Client: A phenylalanine on one of the target's strands lies amid the binder's side chains. The target is large ribosomal subunit protein uL5 from Adineta steineri, possibly just one domain: MVTLKKLSLNICVGESGDRLTRASKILEELTGQKPSVGHAQRTIRSFGIQRNEEISVFCSVRNTLANDLLERALRIKEYRLPSKCFSEEGTFCFGIDEHIDLDGMKYDPNIGIFGMNFVVICGKSGTDNRVTKEEAILWFQNTFNGIVMKTNK

The starting design is a three-helix minibinder: DEERERHARAAVEIALGMGGSYKEALGIMIAVYVDPEEYEERAPEAERLFIETVEEFLERLRQ

A model of the two together, with the target as the first chain:
């Protein structure tokens, strides 16, 4: 039986300072948890990443809060996800362009607007706990009445 | 830990396949691989895994 194991939330900011602080407030308001800041550990020139660059703010949620937030986020996507959002490991992820679209959030000009990513980690109890792509899709369809859209091509 | 690695790699591959930037993908790797309480302990592992994942993703595109 497939269940929601963890929901990871990420806001990629790409700069330190005020914008990072504002992104942290959004995650804290959504989750009631203090988020952490992700940093680059070393310079990776081919990817345009500099050592100690503050990349993002993130947190993980589980149980009731995770289910509630996932439902709120999927409502924005109208419960429709392209098939390429789903991996062979049973993980699926998607993003929203504006955090203010989440029920209970409102525009604050002092904070601004941020996009964010939701990573849905499915699991099973027991010894064979791996979830396939097909199982994750069925879980999404059955649990949320979701629609998986075929990839163009 | 092996399970966590699989999910984090999968999330990064999805993000890159959807056109996400390398910075965004690094943020996603960190968010999935690392719980906030463990960040300082695990961040180097997350970054190594991120680099490996991106390199494998790019190699597949060449084929």
């Amino acid at each position: 039986m497939v269940t929601l194991k963890k929901l990871s939330l990420n806001i990629c900011v790409g700069e330190s300072g005020d914008r990072l602080t504002r992104a942290s407030k959004i995650l804290e308001e959504l989750t009631g948890q203090k988020p952490s800041v992700g940093h680059a550990q070393r310079t990776i020139r081919s990817f345009g990443i500099q050592r100690n660059e503050e990349i993002s703010v993130f947190c993980s949620v589980r149980n009731t809060l995770a289910n509630d937030l996932l439902e709120r986020a999927l409502r924005i996507k109208e419960y429709r996800l392209p098939s390429k959002c789903f991996s062979e490991e049973g993980t699926f992820c998607f993003g929203i362009d504006e955090h203010i679209d989440l029920d209970g959030m409102k525009y604050d000009p002092n904070i601004g607007i941020f996009g964010m990513n939701f990573v849905v980690i499915c699991g099973k109890s027991g010894t064979d706990n791996r979830v396939t792509k097909e199982e994750a899709i069925l879980w999404f369809q059955n649990t949320f009445n979701g629609i998986v859209m075929k990839t163009n091509k | 830990d092996e399970e966590r690695e699989r999910h984090a790699r999968a999330a990064v591959e999805i993000a890159l396949g959807m056109g996400g930037s390398y910075k965004e993908a690094l943020g996603i790797m960190i968010a999935v691989y690392v719980d906030p309480e463990e960040y300082e302990e695990r961040a180097p592992e997350a970054e190594r895994l991120f680099i490996e994942t991106v390199e494998e993703f790019l190699e597949r595109l060449r084929q």

Consultant: That is target Phe58, surrounded by binder Ile30, Ala31, Pro36 and Tyr39. All structures here are predictions, and effects on binding are judged from them by computation, not measured. Each variant mutates the working design, meaning the best so far, and is compared with it.

Client: What happens with Ala11Asp and Glu47Leu? Ala11, in the first helix, rests against target Val119. Glu47, in the third, hydrogen-bonds to the backbone of target Gln41 and Arg42, pairs with Arg42's charge and touches Ile44.

Consultant: The variant underperforms badly in silico, with no reliable bound arrangement. A charge beside nonpolar Val119 could be costly, as could leucine's inability to make glutamate's polar bonds, but the effects cannot be separated.

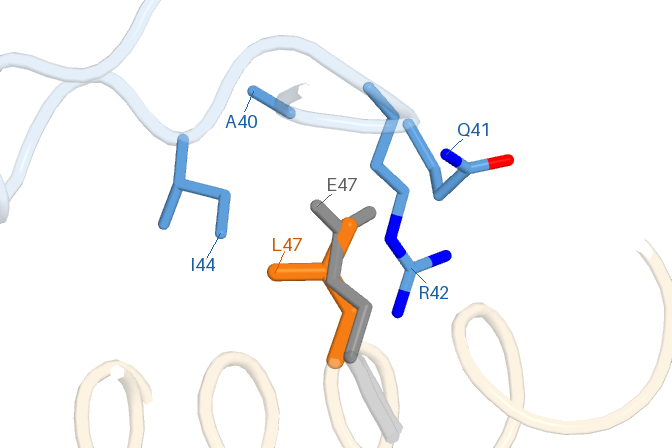
Glu47Leu overlaid on the earlier pose near target Ala40, Gln41, Arg42 and Ile44, with the old side chain gray, the new orange and target residues blue. Dashes in these pictures mark polar contacts in a single prediction; the text counts only contacts that most of the models share.

Client: And Arg6Tyr with Ala11Ser? Arg6, also in the first helix, forms a salt bridge with target Glu89 but lies against the like-charged Arg130. Ala11 has its Val119 contact.

Consultant: The pair is predicted to be harmful. Tyrosine still meets both target residues but loses the salt bridge, while serine only grazes target Thr91, Cys93 and Val119. Either the missing charge or the more polar position 11 might be responsible.

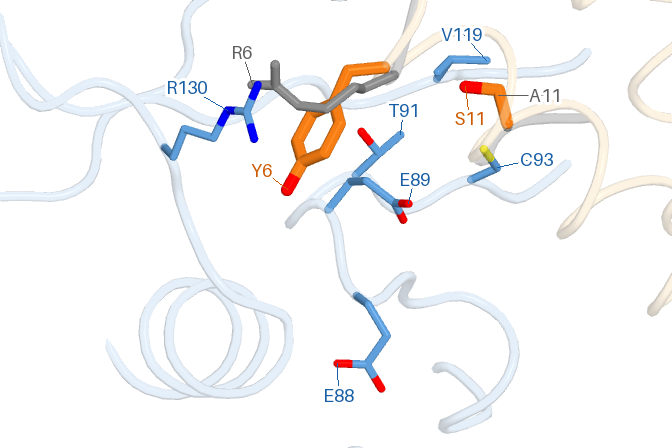
Arg6Tyr and Ala11Ser with target Glu89, Thr91, Cys93, Val119 and Arg130.

Client: What about Glu3Leu and Glu47Gln? Glu3 pairs with target Lys5, and Glu47 holds the target's Gln41–Arg42 loop.

Consultant: This scores below the working design. Gln47 keeps the backbone hydrogen bonds, but Leu3 merely brushes target Asn129, and binder Pro36 loses target Cys59. Both glutamates' salt bridges disappear, suggesting that at least one of those charges matters.

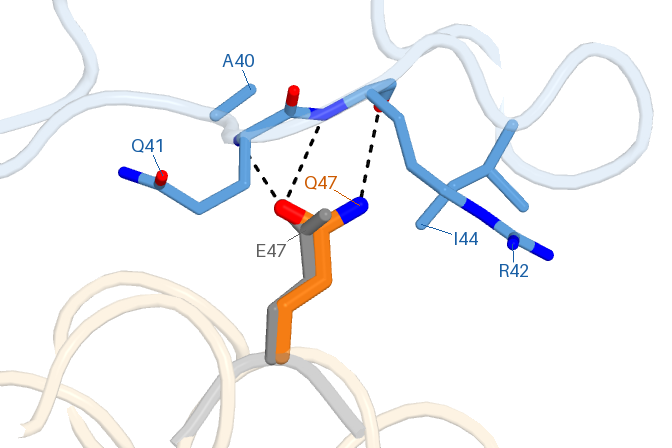
Glu47Gln with target Ala40, Gln41, Arg42 and Ile44.

Client: How do His7Tyr and Tyr22Phe fare? His7 hydrogen-bonds to target Thr91 and touches Ile121. Tyr22, in the second helix, leans on target Phe47.

Consultant: Together they are predicted to be neutral, and are not kept. The new rings retain the Ile121 and Phe47 contacts, though the Thr91 bond goes, as does the contact of binder Pro36 with target Cys59. Aromatic packing may be enough at both positions.

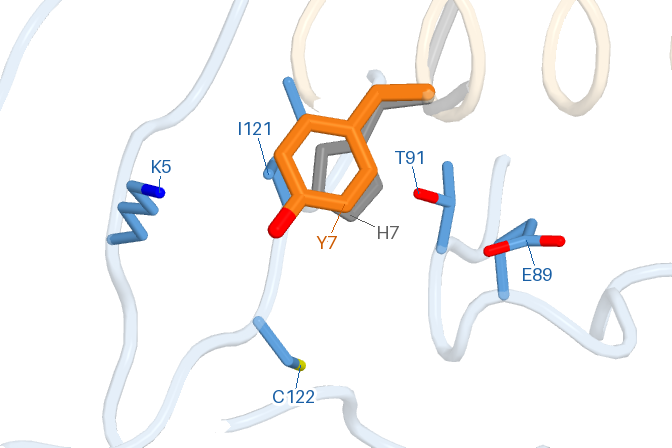
His7Tyr with target Lys5, Glu89, Thr91 and Ile121.

Client: What of Pro44Asp? That third-helix proline only skims target Gln41.

Consultant: It outperforms the starting design in silico and becomes the working design. Asp44 forms a salt bridge with target Arg42, although binder Arg48 now sits near that same positive charge and binder Leu26 loses target Ala40. The bridge may contribute, and removing a proline, which lacks a backbone hydrogen-bond donor, may also ease the helix.

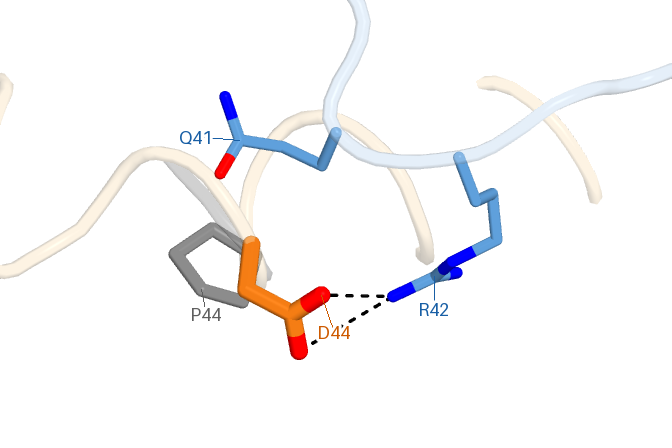
Pro44Asp with target Gln41 and Arg42.

Client: And Lys23Arg, in the second helix, where lysine pairs with target Glu53?

Consultant: It is predicted to be harmless, without a gain, so lysine stays. Arginine keeps the salt bridge, reaches target Ile55 and hydrogen-bonds to the backbone of target Gly48. Apparently either long, positive side chain serves.

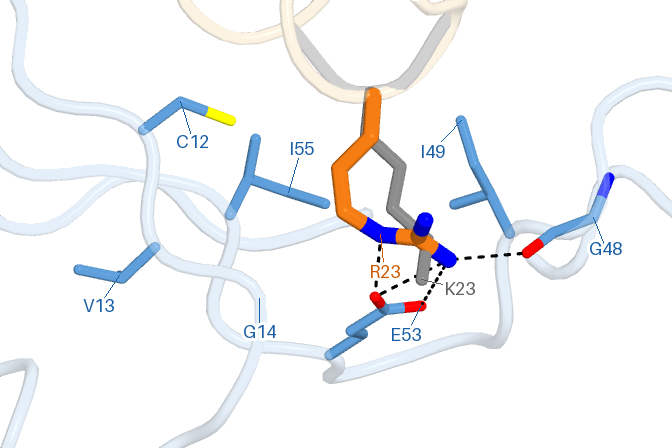
Lys23Arg with target Gly48, Ile49, Glu53 and Ile55.

Client: What does Leu61Ala do? Leu61, near the end of the third helix, has no lasting contact with the target.

Consultant: The variant scores level with the working design and is set aside. Alanine makes no lasting contact either, so the interface probably does not depend on bulk here.

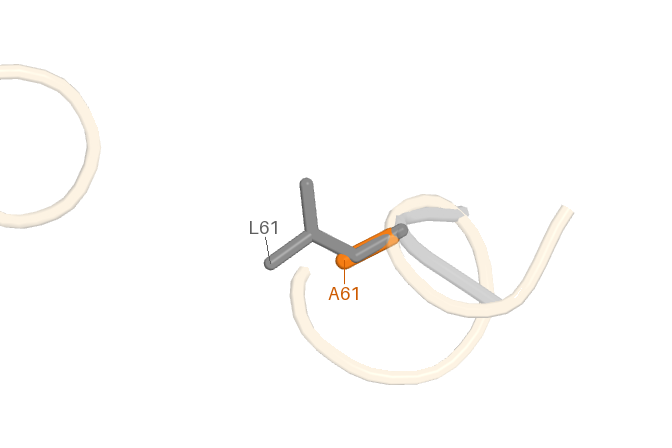
Leu61Ala, with no target residue close enough to draw.

Client: And Ala15Asn? This first-helix alanine has no consistent partner on the target.

Consultant: It is expected neither to help nor to hurt, and Ala15 remains. Asparagine finds no steady partner, which likely explains why its amide adds nothing.

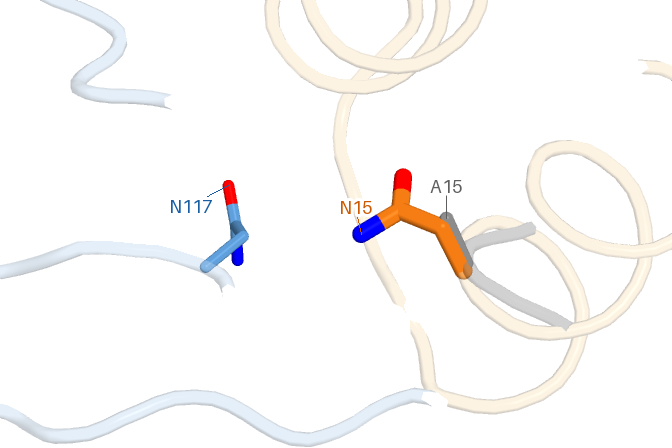
Ala15Asn with target Asn117.

Client: What about the binder's own Arg42Asn, together with Glu55Arg? Both lie in the third helix, and neither original residue steadily touches the target.

Consultant: The pair is predicted to be beneficial, and both join Asp44 in the working design. Neither new residue engages the target. Binder Phe50 gains target Ile49, while Asp44 loses its bridge to target Arg42, so that bridge appears dispensable. The helix may settle differently, but the contacts do not really explain the gain, and neither mutation can be credited alone.

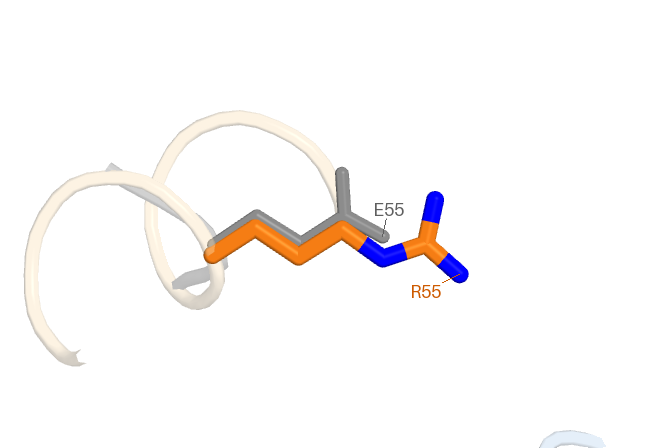
Glu55Arg, with no target residue close enough to draw.

Client: How about Met18Trp with Pro36Leu? Met18 lies against target Lys84 and Cys85. Pro36 begins the third helix, making a backbone hydrogen bond with target Ser36 and nestling against Phe58 and Cys59.

Consultant: They are expected to hurt severely, and no trustworthy complex emerges. Tryptophan may be too bulky for methionine's place, or leucine may spoil proline's compact fit. This variant cannot tell us which.

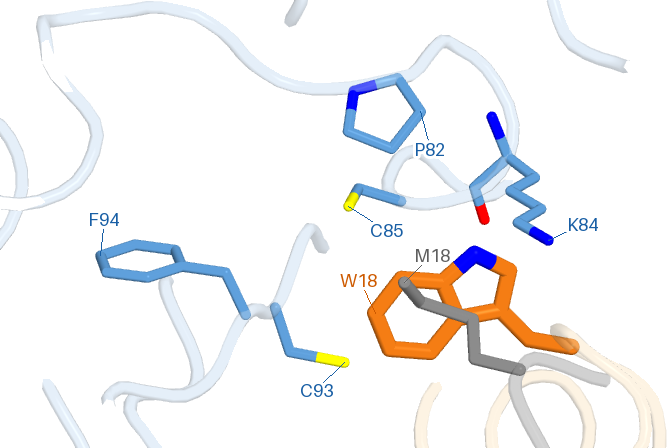
Met18Trp overlaid on the earlier pose near target Pro82, Lys84, Cys85 and Cys93.

Client: And Arg6Ala with Glu24Ile? Arg6 pairs with target Glu89. Glu24, in the second helix, touches target Cys12 and hydrogen-bonds to Asn117.

Consultant: This scores far below the working design, and the prediction cannot place the binder with confidence. Neither replacement side chain can make its predecessor's polar bond, plausibly removing anchors from both helices.

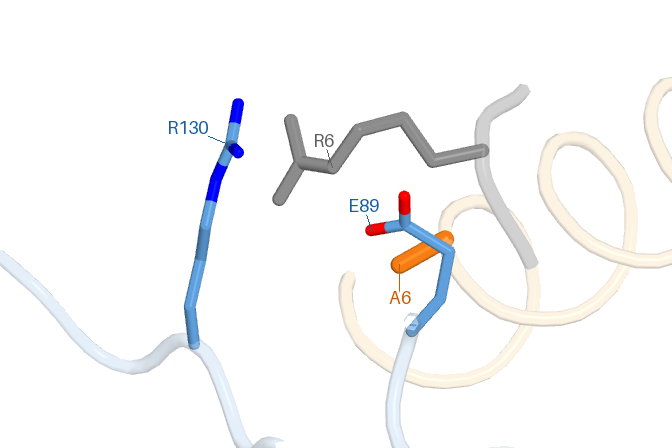
Arg6Ala overlaid on the earlier pose near target Glu89 and Arg130.

Client: What does Tyr39Glu do? This third-helix ring covers target Gly38 and Phe58 and hydrogen-bonds to the backbone of His39.

Consultant: It underperforms in silico. Glutamate makes no stable contact. Binder Ile14 gains target Phe92, but binder Ala31 and Val32 lose their backbone bonds to target Ser8 and Lys6, and binder Asp35 loses its bridge to Lys6. The ring probably helps seat that whole stretch, which a flexible, charged side chain would do poorly.

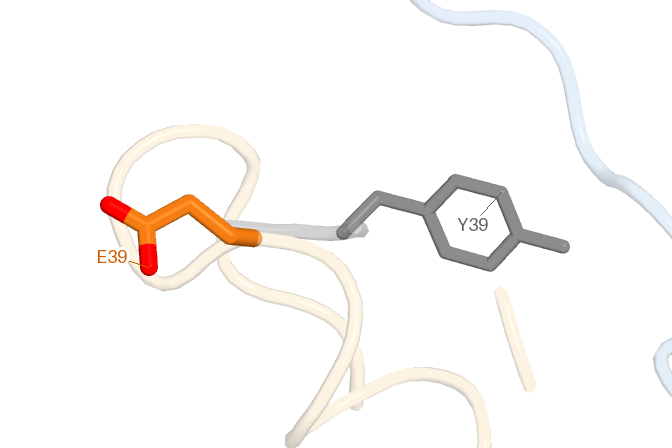
Tyr39Glu, with the old binder overlaid on the new pose and no target residue close enough to draw.

Client: And Glu24Arg alone, at the position that meets target Cys12 and Asn117?

Consultant: It is predicted to be strongly deleterious. The binder shifts, and arginine holds no steady contact. The backbone bonds of binder Ala31 and Val32 go, along with the contact of binder Val34 with target Phe58. Taken with the isoleucine variant, this suggests the site needs glutamate's size and ability to accept a hydrogen bond.

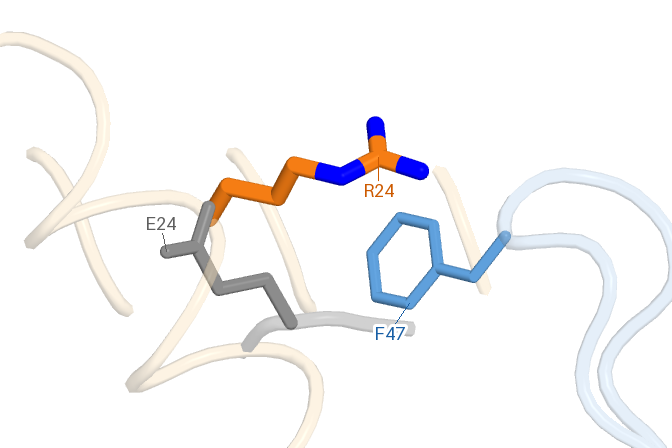
Glu24Arg near target Phe47, with the old binder overlaid on the new pose.

Client: What happens with Ala11Phe, where alanine's methyl group meets target Val119?

Consultant: It underperforms by a wide margin in silico. The ring reaches target Thr91, Phe92, Cys93 and Val119, and binder Asp44 regains its salt bridge. However, binder His7 loses its bond to target Thr91, Ile14 loses Cys93, and Met18 loses Cys85. The ring seems to wedge the first helix out of place. With the aspartate and serine variants, that points to a small, nonpolar residue here.

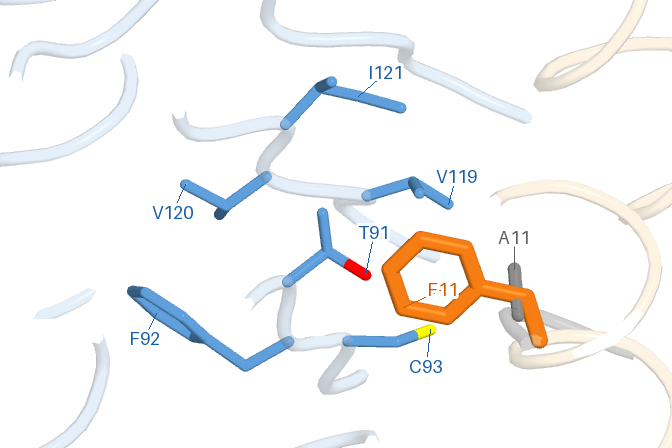
Ala11Phe with target Thr91, Phe92, Cys93 and Val119.

Client: What about Asp44Ser? In the working design, the aspartate only brushes target Gln41.

Consultant: Serine is expected to hurt greatly. It has no steady contact and the binder moves, with binder Glu3 losing its bridge to target Lys5, Lys23 its packing against Glu53, and Ala31 its bond to Ser8. Aspartate's slight contact does not explain so large an effect. Since it does better than both proline and serine, its negative charge near target Arg42 may matter even without a persistent bridge.

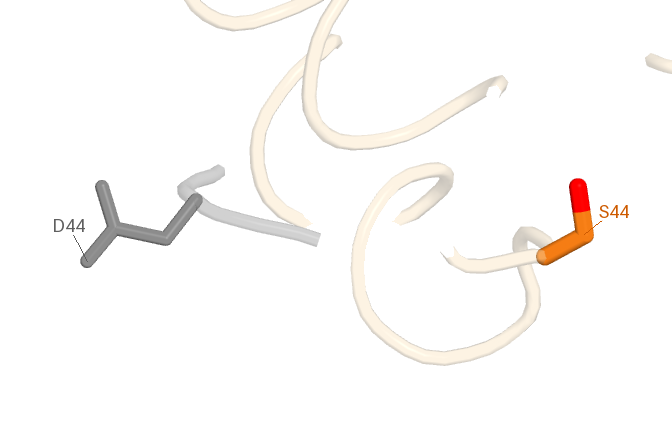
Asp44Ser, with the old binder overlaid on the new pose and no target residue close enough to draw.

Client: And Pro36Tyr, replacing the proline against target Ser36, Phe58 and Cys59?

Consultant: That is predicted to be harmful. Tyrosine only grazes Ser36. Although binder Asp44 recovers its bridge, binder Val34 loses target Phe58, and binder Asp35 loses target Lys6 and Ser60. As the leucine variant also hints, proline's compact, rigid ring probably positions the neighboring loop.

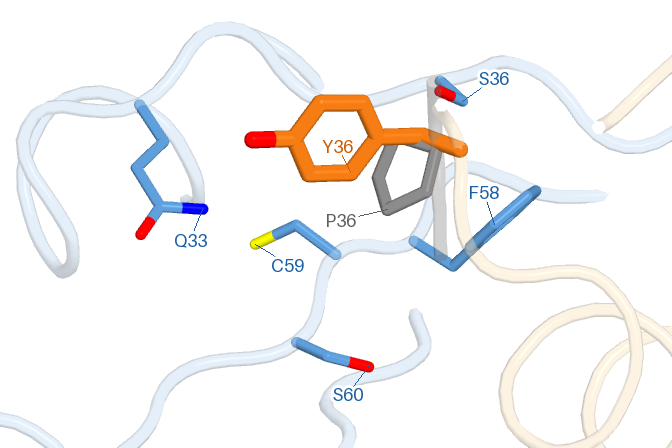
Pro36Tyr with target Ser36, Phe58, Cys59 and Ser60.

Client: How does His7Val fare, given histidine's bond to target Thr91 and contact with Ile121?

Consultant: It scores below the working design. Valine touches both residues without the hydrogen bond, while binder Ala11 loses target Val119 and binder Val34 loses target Phe58. The tolerated tyrosine variant also lacked that bond, so the missing ring is the likelier cause.

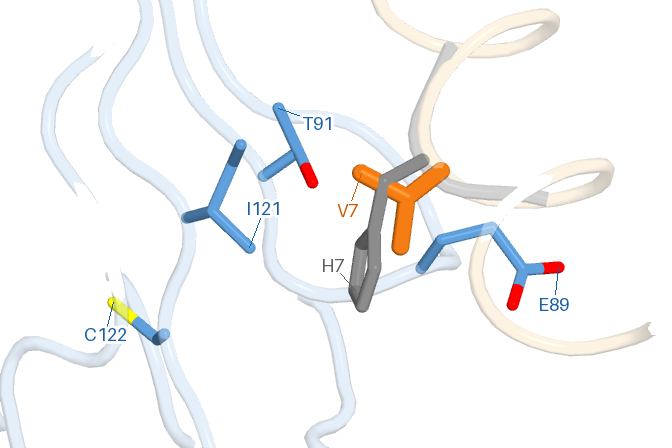
His7Val with target Glu89, Thr91 and Ile121.

Client: Which design is best overall?

Consultant: The one carrying Arg42Asn, Pro44Asp and Glu55Arg, which scores far above the start and has a confidently predicted interface: DEERERHARAAVEIALGMGGSYKEALGIMIAVYVDPEEYEENADEAERLFIETVREFLERLRQ

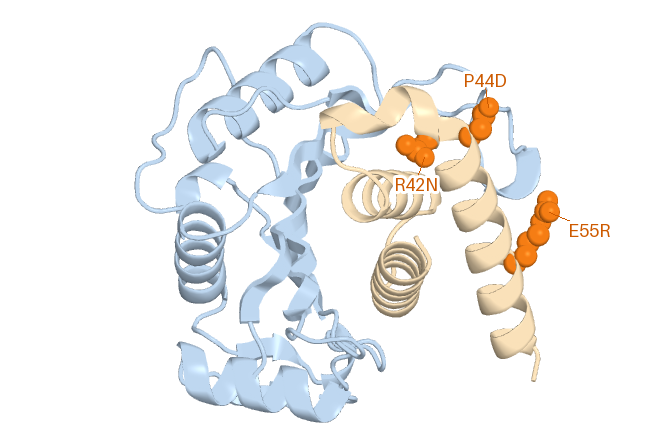
The final complex, with the target pale blue, the binder pale orange and side chains that differ from the start as orange spheres.

Client: So what does this target want from a binder?

Consultant: The predictions favor compact Pro36 and aromatic Tyr39 around target Phe58, with the backbone of binder Ala31 and Val32 bonded to the neighboring target strand. They favor small, nonpolar Ala11 against target Val119, a ring at binder position 7 beside target Ile121, and Glu24 facing target Asn117.

Around that core, they favor complementary charges: lysine or arginine at binder position 23 for target Glu53 and, on the weaker evidence of paired mutations, binder Glu3, Arg6 and Glu47 for target Lys5, Glu89 and Arg42. Binder Asp44 and the Asn42–Arg55 combination are also favored, despite little direct contact.

They argue against bulk at binder positions 11 and 36, reversing the charge at 24, removing the rings at 7 or 39, and putting serine at 44. Extra contacts from one side chain are not expected to help when its neighbors lose theirs.